Side-chain substitutions in a minibinder against Enterococcus faecium Protein P54

A tryptophan sits on a loop of the NlpC/P60 domain of Protein P54 from Enterococcus faecium, where two helices of a 91-residue minibinder meet it. All structures here are predicted, and every effect on binding is computed from them rather than measured.

Target sequence: SVNGAAIVAEAYKYIGTPYVWGGKDPSGFDCSGFTRYVYLQVTGRDIGGWTVPQESAGTKISVSQAKAGDLLFWGSAGGTYHVAISLGGGQYIHAPQPGENVKVGSVQWYTPDFAVSM

Starting binder: HVSPRNRRMIRLLRRILRRANLSPEARRQARELIRILRRGVEPDRRTIRQAGTPEGRAALPAFWMLVQLYDRAEEEDKPAFRAVYREMMAP

Co-folded model of the target and the binder:
């Protein structure tokens, strides 16, 4: 299992980093580039280059079961289109869209479809 | 009713589906984006920034799908997806 606290601590380093289409490093991230980079820094493992491969990085669980460090996905399995890192407690951190930066979000804003336990 | 902006985006996406070498997953996502646009969801620079409104909740997934399609496209196909983005974000 991955250390969720370490994942969250690493993710918080990038609050304020701009969203960049296709971004994969701290000069700018897109959604899956952010999650990939955080997991590379903490675990040394590449969890996948975009949302669909990242679905297989762990075990699928419900959103209500997600813990800090787990991944949250929007879209049907095999057709996901957004990913975030869970902070626990119905909050997550993600690279959301152009004109915004990496920031905290709430499942009340946009409810993910499923999570993956890491 | 499908807006002129949505019709233009659908035309661009259909051209991409005909010409680009997309994975089966990307093809499904592009078709889903077309379906959303045909239902009359209006993603644009205003609606995608309105998290917490019904319009934003409907529009933002369409935007996210486009970004993912762009991110995974071969370099030669990226300009076609960028054209869809420009249409979506036009004033």
């Amino acid at each position: 299992s991955v250390n969720g606290a370490a994942i969250v601590a690493e993710a918080y380093k990038y609050i304020g980093t701009p969203y960049v289409w296709g971004g994969k490093d701290p000069s700018g991230f897109d959604c899956s580039g952010f999650t990939r980079y955080v997991y590379l820094q903490v675990t040394g493992r590449d969890i996948g280059g975009w949302t669909v491969p990242q679905e297989s990085a762990g075990t699928k669980i419900s959103v209500s079961q997600a813990k800090a460090g787990d991944l949250l996905f929007w879209g049907s399995a095999g057709g996901t289109y957004h990913v975030a890192i869970s902070l626990g407690g119905g909050q997550y951190i993600h690279a959301p869209q152009p004109g915004e930066n990496v920031k905290v979000g709430s499942v009340q804003w946009y409810t993910p479809d499923f999570a993956v336990s890491m | 009713h499908v807006s002129p902006r949505n019709r233009r985006m659908i035309r661009l996406l259909r051209r991409i589906l005909r010409r680009a070498n997309l994975s089966p997953e990307a093809r499904r996502q592009a078709r889903e984006l077309i379906r959303i646009l045909r239902r009359g969801v209006e993603p644009d620079r205003r609606t995608i920034r309105q998290a917490g409104t019904p319009e934003g909740r409907a529009a933002l997934p369409a935007f996210w799908m486009l970004v993912q399609l762009y991110d995974r496209a071969e370099e030669e196909d990226k300009p076609a997806f960028r054209a869809v983005y420009r249409e979506m974000m036009a004033p």

That tryptophan is target W21. Binder helix 3 runs past it and also reaches target W50, Y81, H82 and Y110. Each trial alters the template, meaning the best design so far, which is initially the starting binder.

Trial 1. L60->I and R72->V alter helix 3, where L60 rests on target Y110 and R72 on target W50. For this binder, the pair is predicted to hinder binding. No reliable complex emerges, possibly because both new side chains branch at the beta carbon, which helices tolerate poorly.

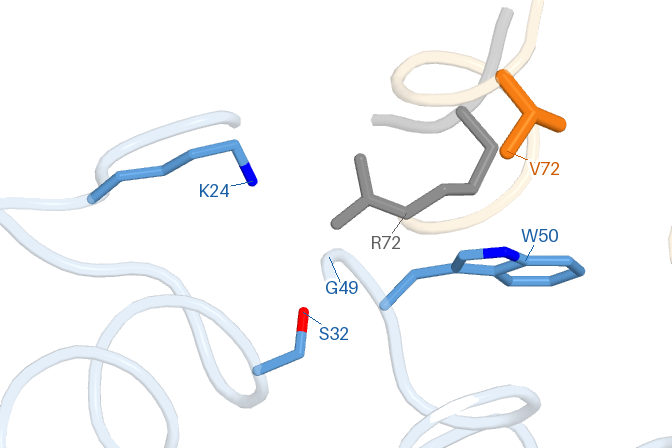
R72->V near target K24, S32 and W50, with the old side chain gray, the new one orange and target residues blue. In every panel, a dashed line is a polar contact in that particular model; the text follows the consensus of the predictions, so the two can differ.

Trial 2. E25->S shortens a helix 2 residue that grazes target W50 and G78. W64->Y changes a helix 3 ring that contacts target W74, Y81, H82 and Y110 and hydrogen-bonds to the P96 backbone. Following these substitutions, the target is expected to be bound about as well as by the template, which is retained. Y64 loses target W74 but keeps the other contacts, suggesting that tyrosine can stand in here.

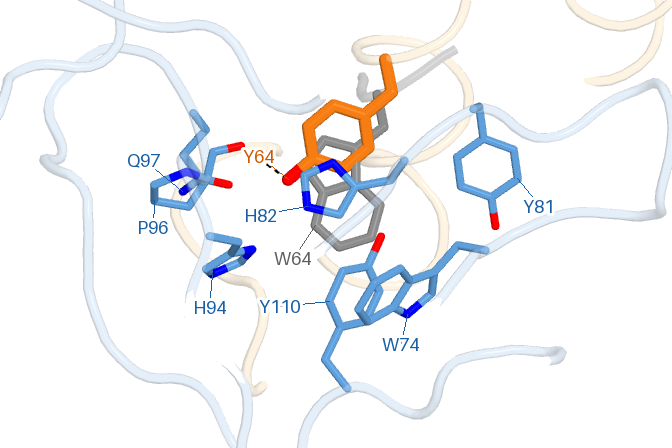
W64->Y among target W74, Y81, H82, P96 and Y110.

Trial 3. R49->I replaces a loop residue that brushes target Q97, P98 and G99, and P61->M a helix 3 residue lying against target Y81. In this variant, predicted recognition of the target is poorer than in the template. The binder cannot be placed with confidence, so contacts offer no explanation.

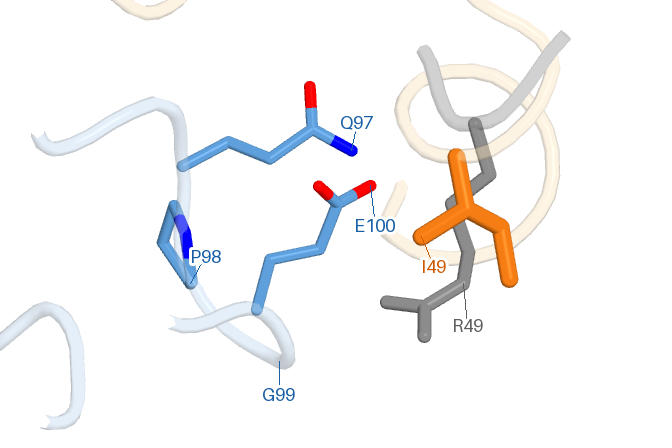
R49->I beside target Q97, P98, G99 and E100.

Trial 4. P61->K and F63->Y alter helix 3, where P61 meets target Y81 and F63 meets target Q97 and P98. For this variant, computed affinity improves greatly, and it becomes the template. K61 still touches target Y81, while Y63 lies against target Y19, W21 and P98 and hydrogen-bonds to Y19. Lysine may offer the ring a hydrocarbon stem while keeping its charge in water, but the two contributions cannot be separated.

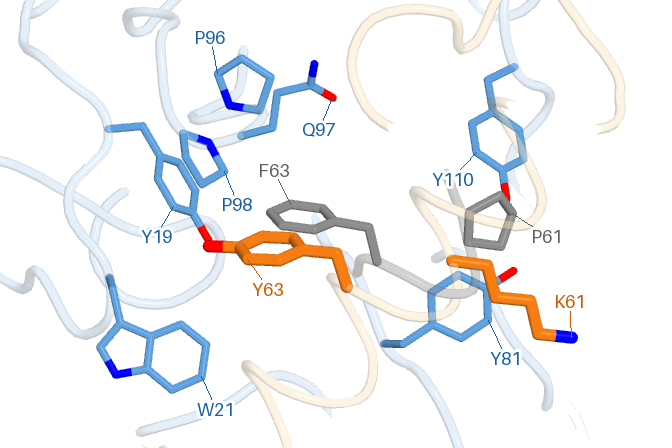
F63->Y and P61->K with target Y19, W21, Y81 and P98.

Trial 5. V67->W enlarges a helix 3 residue touching target W21 and D30, and Y85->F removes a hydroxyl from a helix 4 residue touching W21. For this binder, the pair is predicted to hinder binding severely. No dependable pose results; tryptophan may be too bulky for the space valine fills.

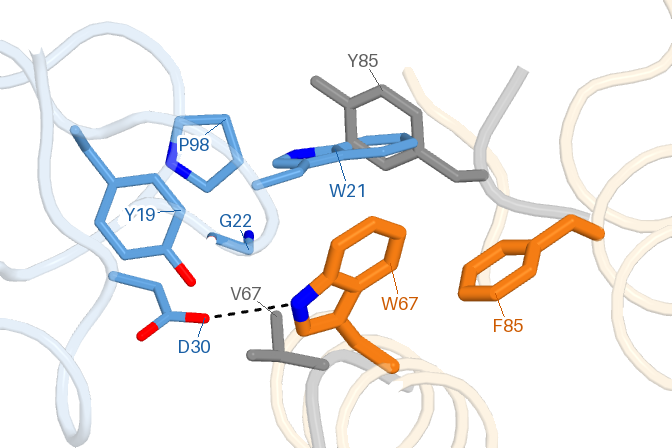
V67->W and Y85->F near target Y19, W21 and D30.

Trial 6. K61->M changes the contact with target Y81, and Y70->A trims a helix 3 ring lying on target W21 and G22. Following these substitutions, the target is expected to be bound far worse than by the template. The modelled arrangement is uncertain, and loss of either the ring or the charge could be responsible.

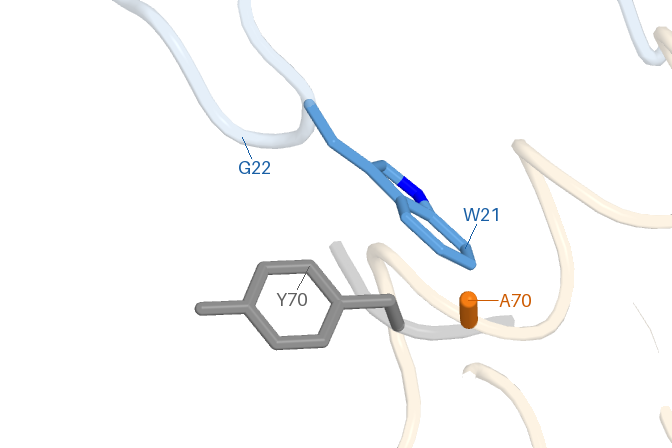
Y70->A beside target W21 and G22.

Trial 7. A51->P alters a loop residue against target W109, and Y85->H a ring against target W21. In this variant, predicted recognition is improved, and both substitutions enter the template. Both contacts persist, and the backbone of binder R57 gains a hydrogen bond to target Y110, although Y63 loses its bond to target Y19. Proline may stiffen the loop in a useful shape, but histidine could also contribute.

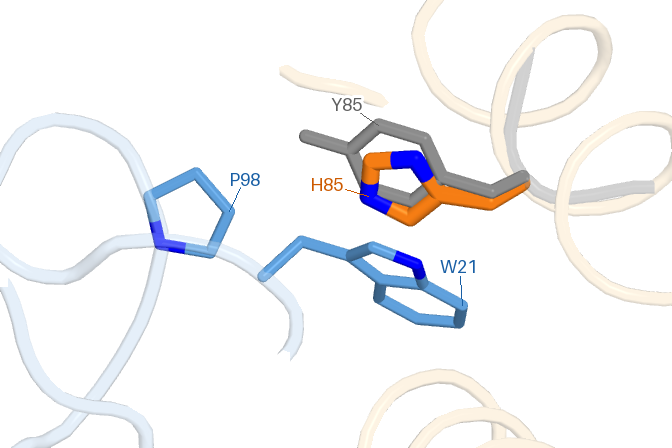
Y85->H near target W21 and P98.

Trial 8. W64->Y shrinks the ring among target W74, Y81, H82 and Y110, while Y70->W enlarges the one on target W21 and G22. For this variant, computed affinity declines sharply. Y64 keeps its hydrogen bonds but loses target W74, and W70 loses target G22. Since Y64 is tolerated in trial 2, suspicion falls on W70, though the template has changed in between.

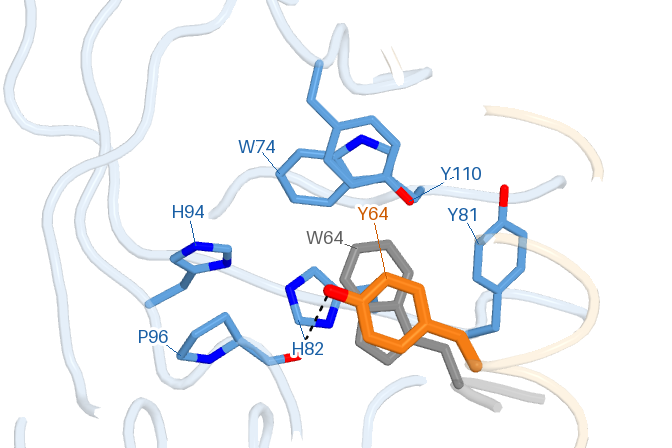
W64->Y with target W74, Y81, H82 and Y110.

Trial 9. W64->T removes the ring that hydrogen-bonds to target H82 and the P96 backbone, and F81->V shrinks a helix 4 residue that skims target W21. For this binder, the pair is predicted to hinder binding greatly. No credible complex forms in the model, probably because threonine cannot fill the space among the target's aromatic rings.

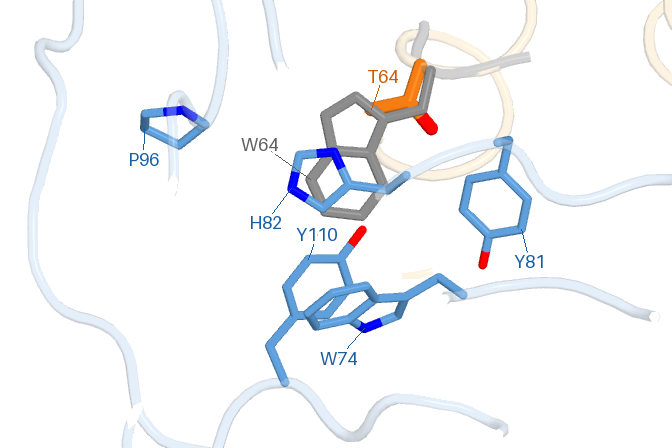
W64->T among target W74, Y81, H82 and P96.

Trial 10. P51->F replaces the loop proline on target W109, and R57->V a helix 3 residue that touches target Y110 and bonds to it through the backbone. Following these substitutions, the target is expected to be bound much more weakly than by the template. F51 meets target E100 instead, V57 touches Y110 without the bond, and binder W64 loses its bond to target H82. The binder may have shifted in the site.

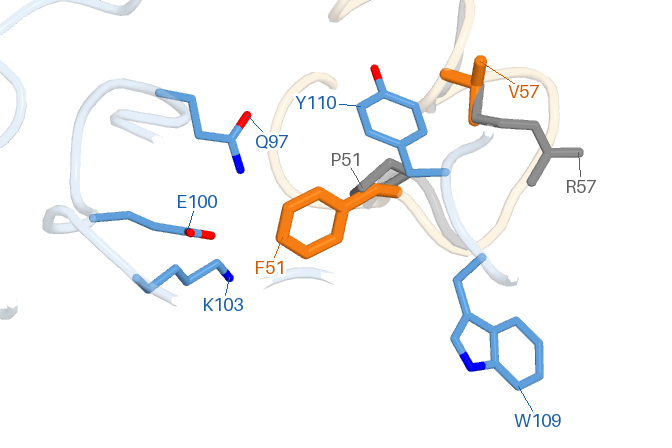
P51->F and R57->V near target E100, W109 and Y110.

Trial 11. R72->S shortens the residue on target W50, and R82->D reverses a helix 4 charge at the fringe of target W21. In this variant, predicted recognition is greatly improved, making it the template. S72 keeps the W50 contact, D82 hydrogen-bonds to W21, and binder E25 settles against target V52 and G78. The new bond, reduced crowding or less positive charge near target K24 might each help.

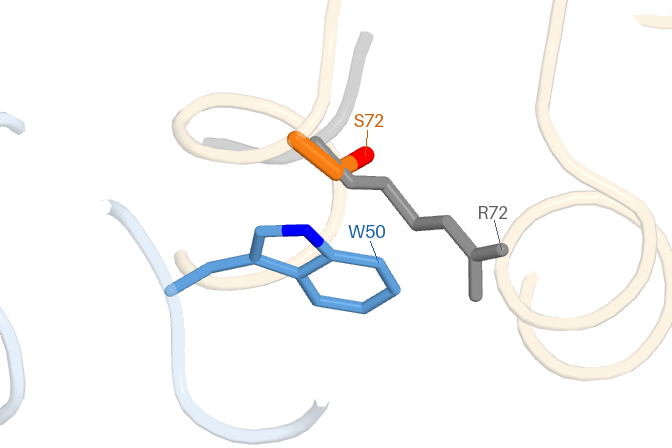
R72->S beside target W50.

Trial 12. E25->L replaces the acid on target V52 and G78, and L66->H a helix 3 leucine on target W21. For this variant, computed affinity declines steeply. L25 touches target W50 and V52, and H66 stays on W21, but binder Y63 loses W21 and R57 loses target W109 and Y110. A polar histidine may disturb the packing around W21.

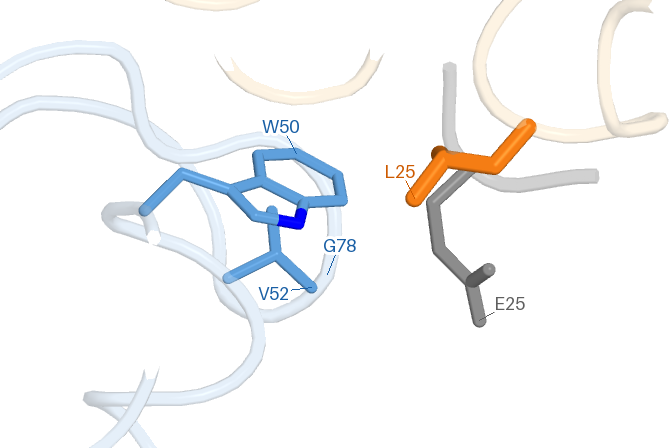
E25->L near target W50, V52 and G78.

Trial 13. Q68->Y replaces a helix 3 glutamine that hydrogen-bonds to target S32 and T51, and H85->I the ring on target W21. For this binder, the pair is predicted to hinder binding. I85 still meets W21, while Y68 bonds to the target G78 backbone instead. Tyrosine is probably too long to reproduce the amide's bonds.

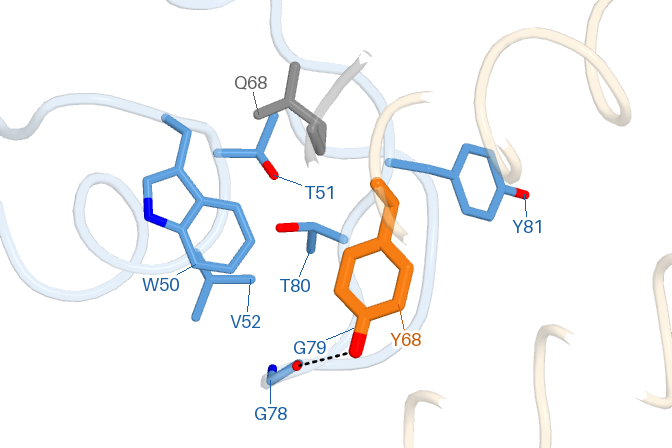
Q68->Y among target W50, T51, G78 and Y81.

Trial 14. R49->Y changes a loop residue that touches target G99 and bonds to the P98 backbone, and H85->L changes a contact with target W21. Following these substitutions, the target is expected to be bound worse than by the template. L85 keeps its contact, but Y49 takes over binder I48's backbone bond to target Q97, suggesting a less favorable loop position.

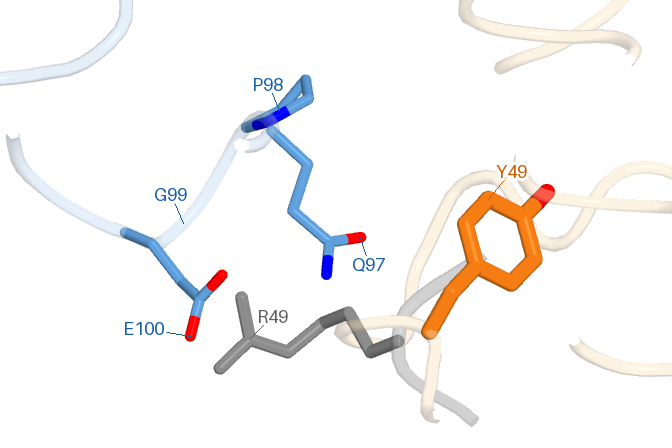
R49->Y beside target Q97, P98 and G99.

Trial 15. D82->R and H85->Q alter helix 4, where D82 hydrogen-bonds to target W21 and H85 leans on it. In this variant, predicted recognition roughly equals that of the template, which stays. Both new residues touch W21 without that bond. The bond therefore seems dispensable, hinting that S72 matters in trial 11.

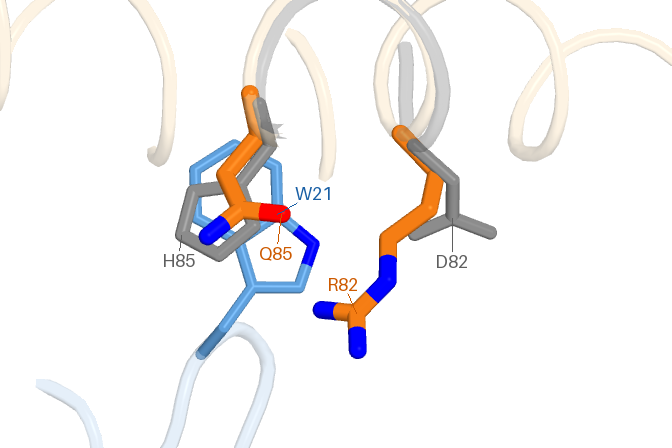
D82->R and H85->Q around target W21.

Trial 16. K61->L replaces the lysine on target Y81, and L66->W the leucine on target W21. For this variant, computed affinity declines greatly. No trustworthy pose is found; crowding at W21 and loss of the lysine are both plausible causes.

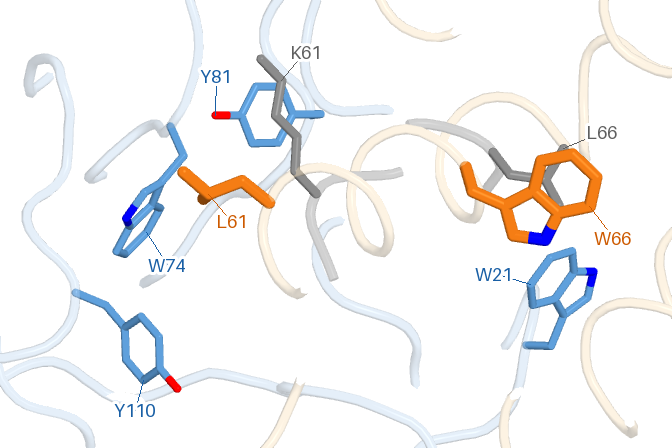
K61->L and L66->W with target W21, W74, Y81 and Y110.

Trial 17. Y63->F removes the hydroxyl from the ring on target Y19, W21 and P98, and V67->Q makes the contact with target W21 and D30 polar. For this binder, the pair is predicted to be about binding-neutral, and the template stands. F63 keeps the same neighbors, and Q67 hydrogen-bonds to target Y19, D30 and the G22 backbone. The cost of shedding water, and a lost bond between binder Q68 and target T51, may cancel these gains.

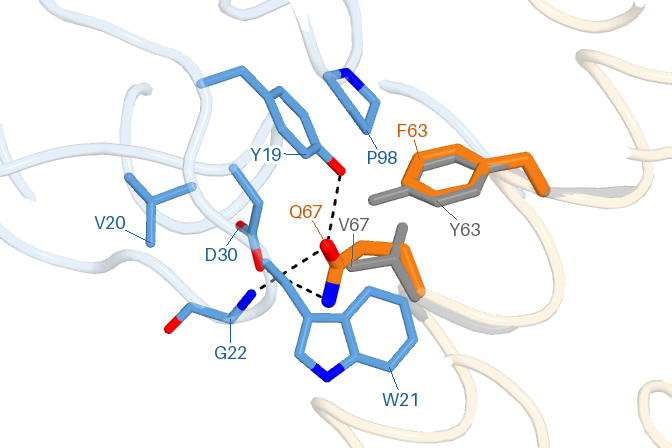
V67->Q and Y63->F near target Y19, W21, G22 and D30.

The best design is the trial 11 variant, which ranks far above the start and has a confidently predicted interface. It carries A51->P, P61->K, F63->Y, R72->S, R82->D and Y85->H.

Final binder: HVSPRNRRMIRLLRRILRRANLSPEARRQARELIRILRRGVEPDRRTIRQPGTPEGRAALKAYWMLVQLYDSAEEEDKPAFDAVHREMMAP

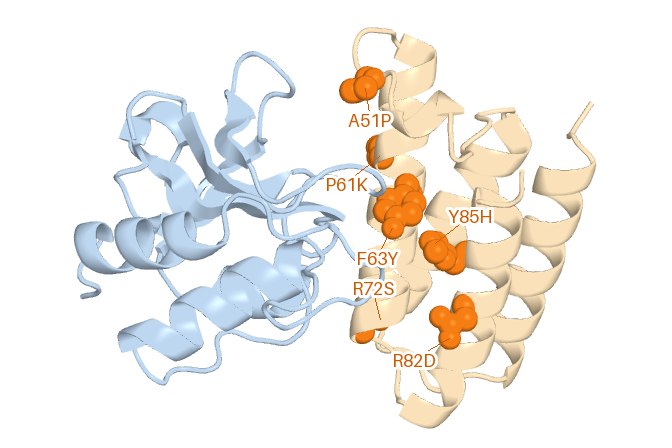
The final complex, with the target pale blue, the binder pale orange and side chains that differ from the start as orange spheres.

Because substitutions come in pairs, preferences at single positions are inferences. The predictions favor an interface carried by binder helix 3, with a large hydrogen-bonding aromatic at 64 against target Y81, H82 and Y110, lysine at 61 on Y81, glutamine at 68 for S32 and T51, and serine at 72 beside W50. Around target W21 they favor an aromatic ring at binder position 63, leucine at 66, valine or glutamine at 67 and tyrosine at 70, with a polar residue such as histidine at 85. At the edges, they favor keeping binder R49, P51 and R57 against the target loops bearing P98 and W109.

The predictions disfavor variants with tryptophan at binder positions 66, 67 or 70, small residues at 64 or 70, tyrosine at 68, or methionine or leucine at 61. Additional hydrogen bonds alone do not ensure better predicted binding.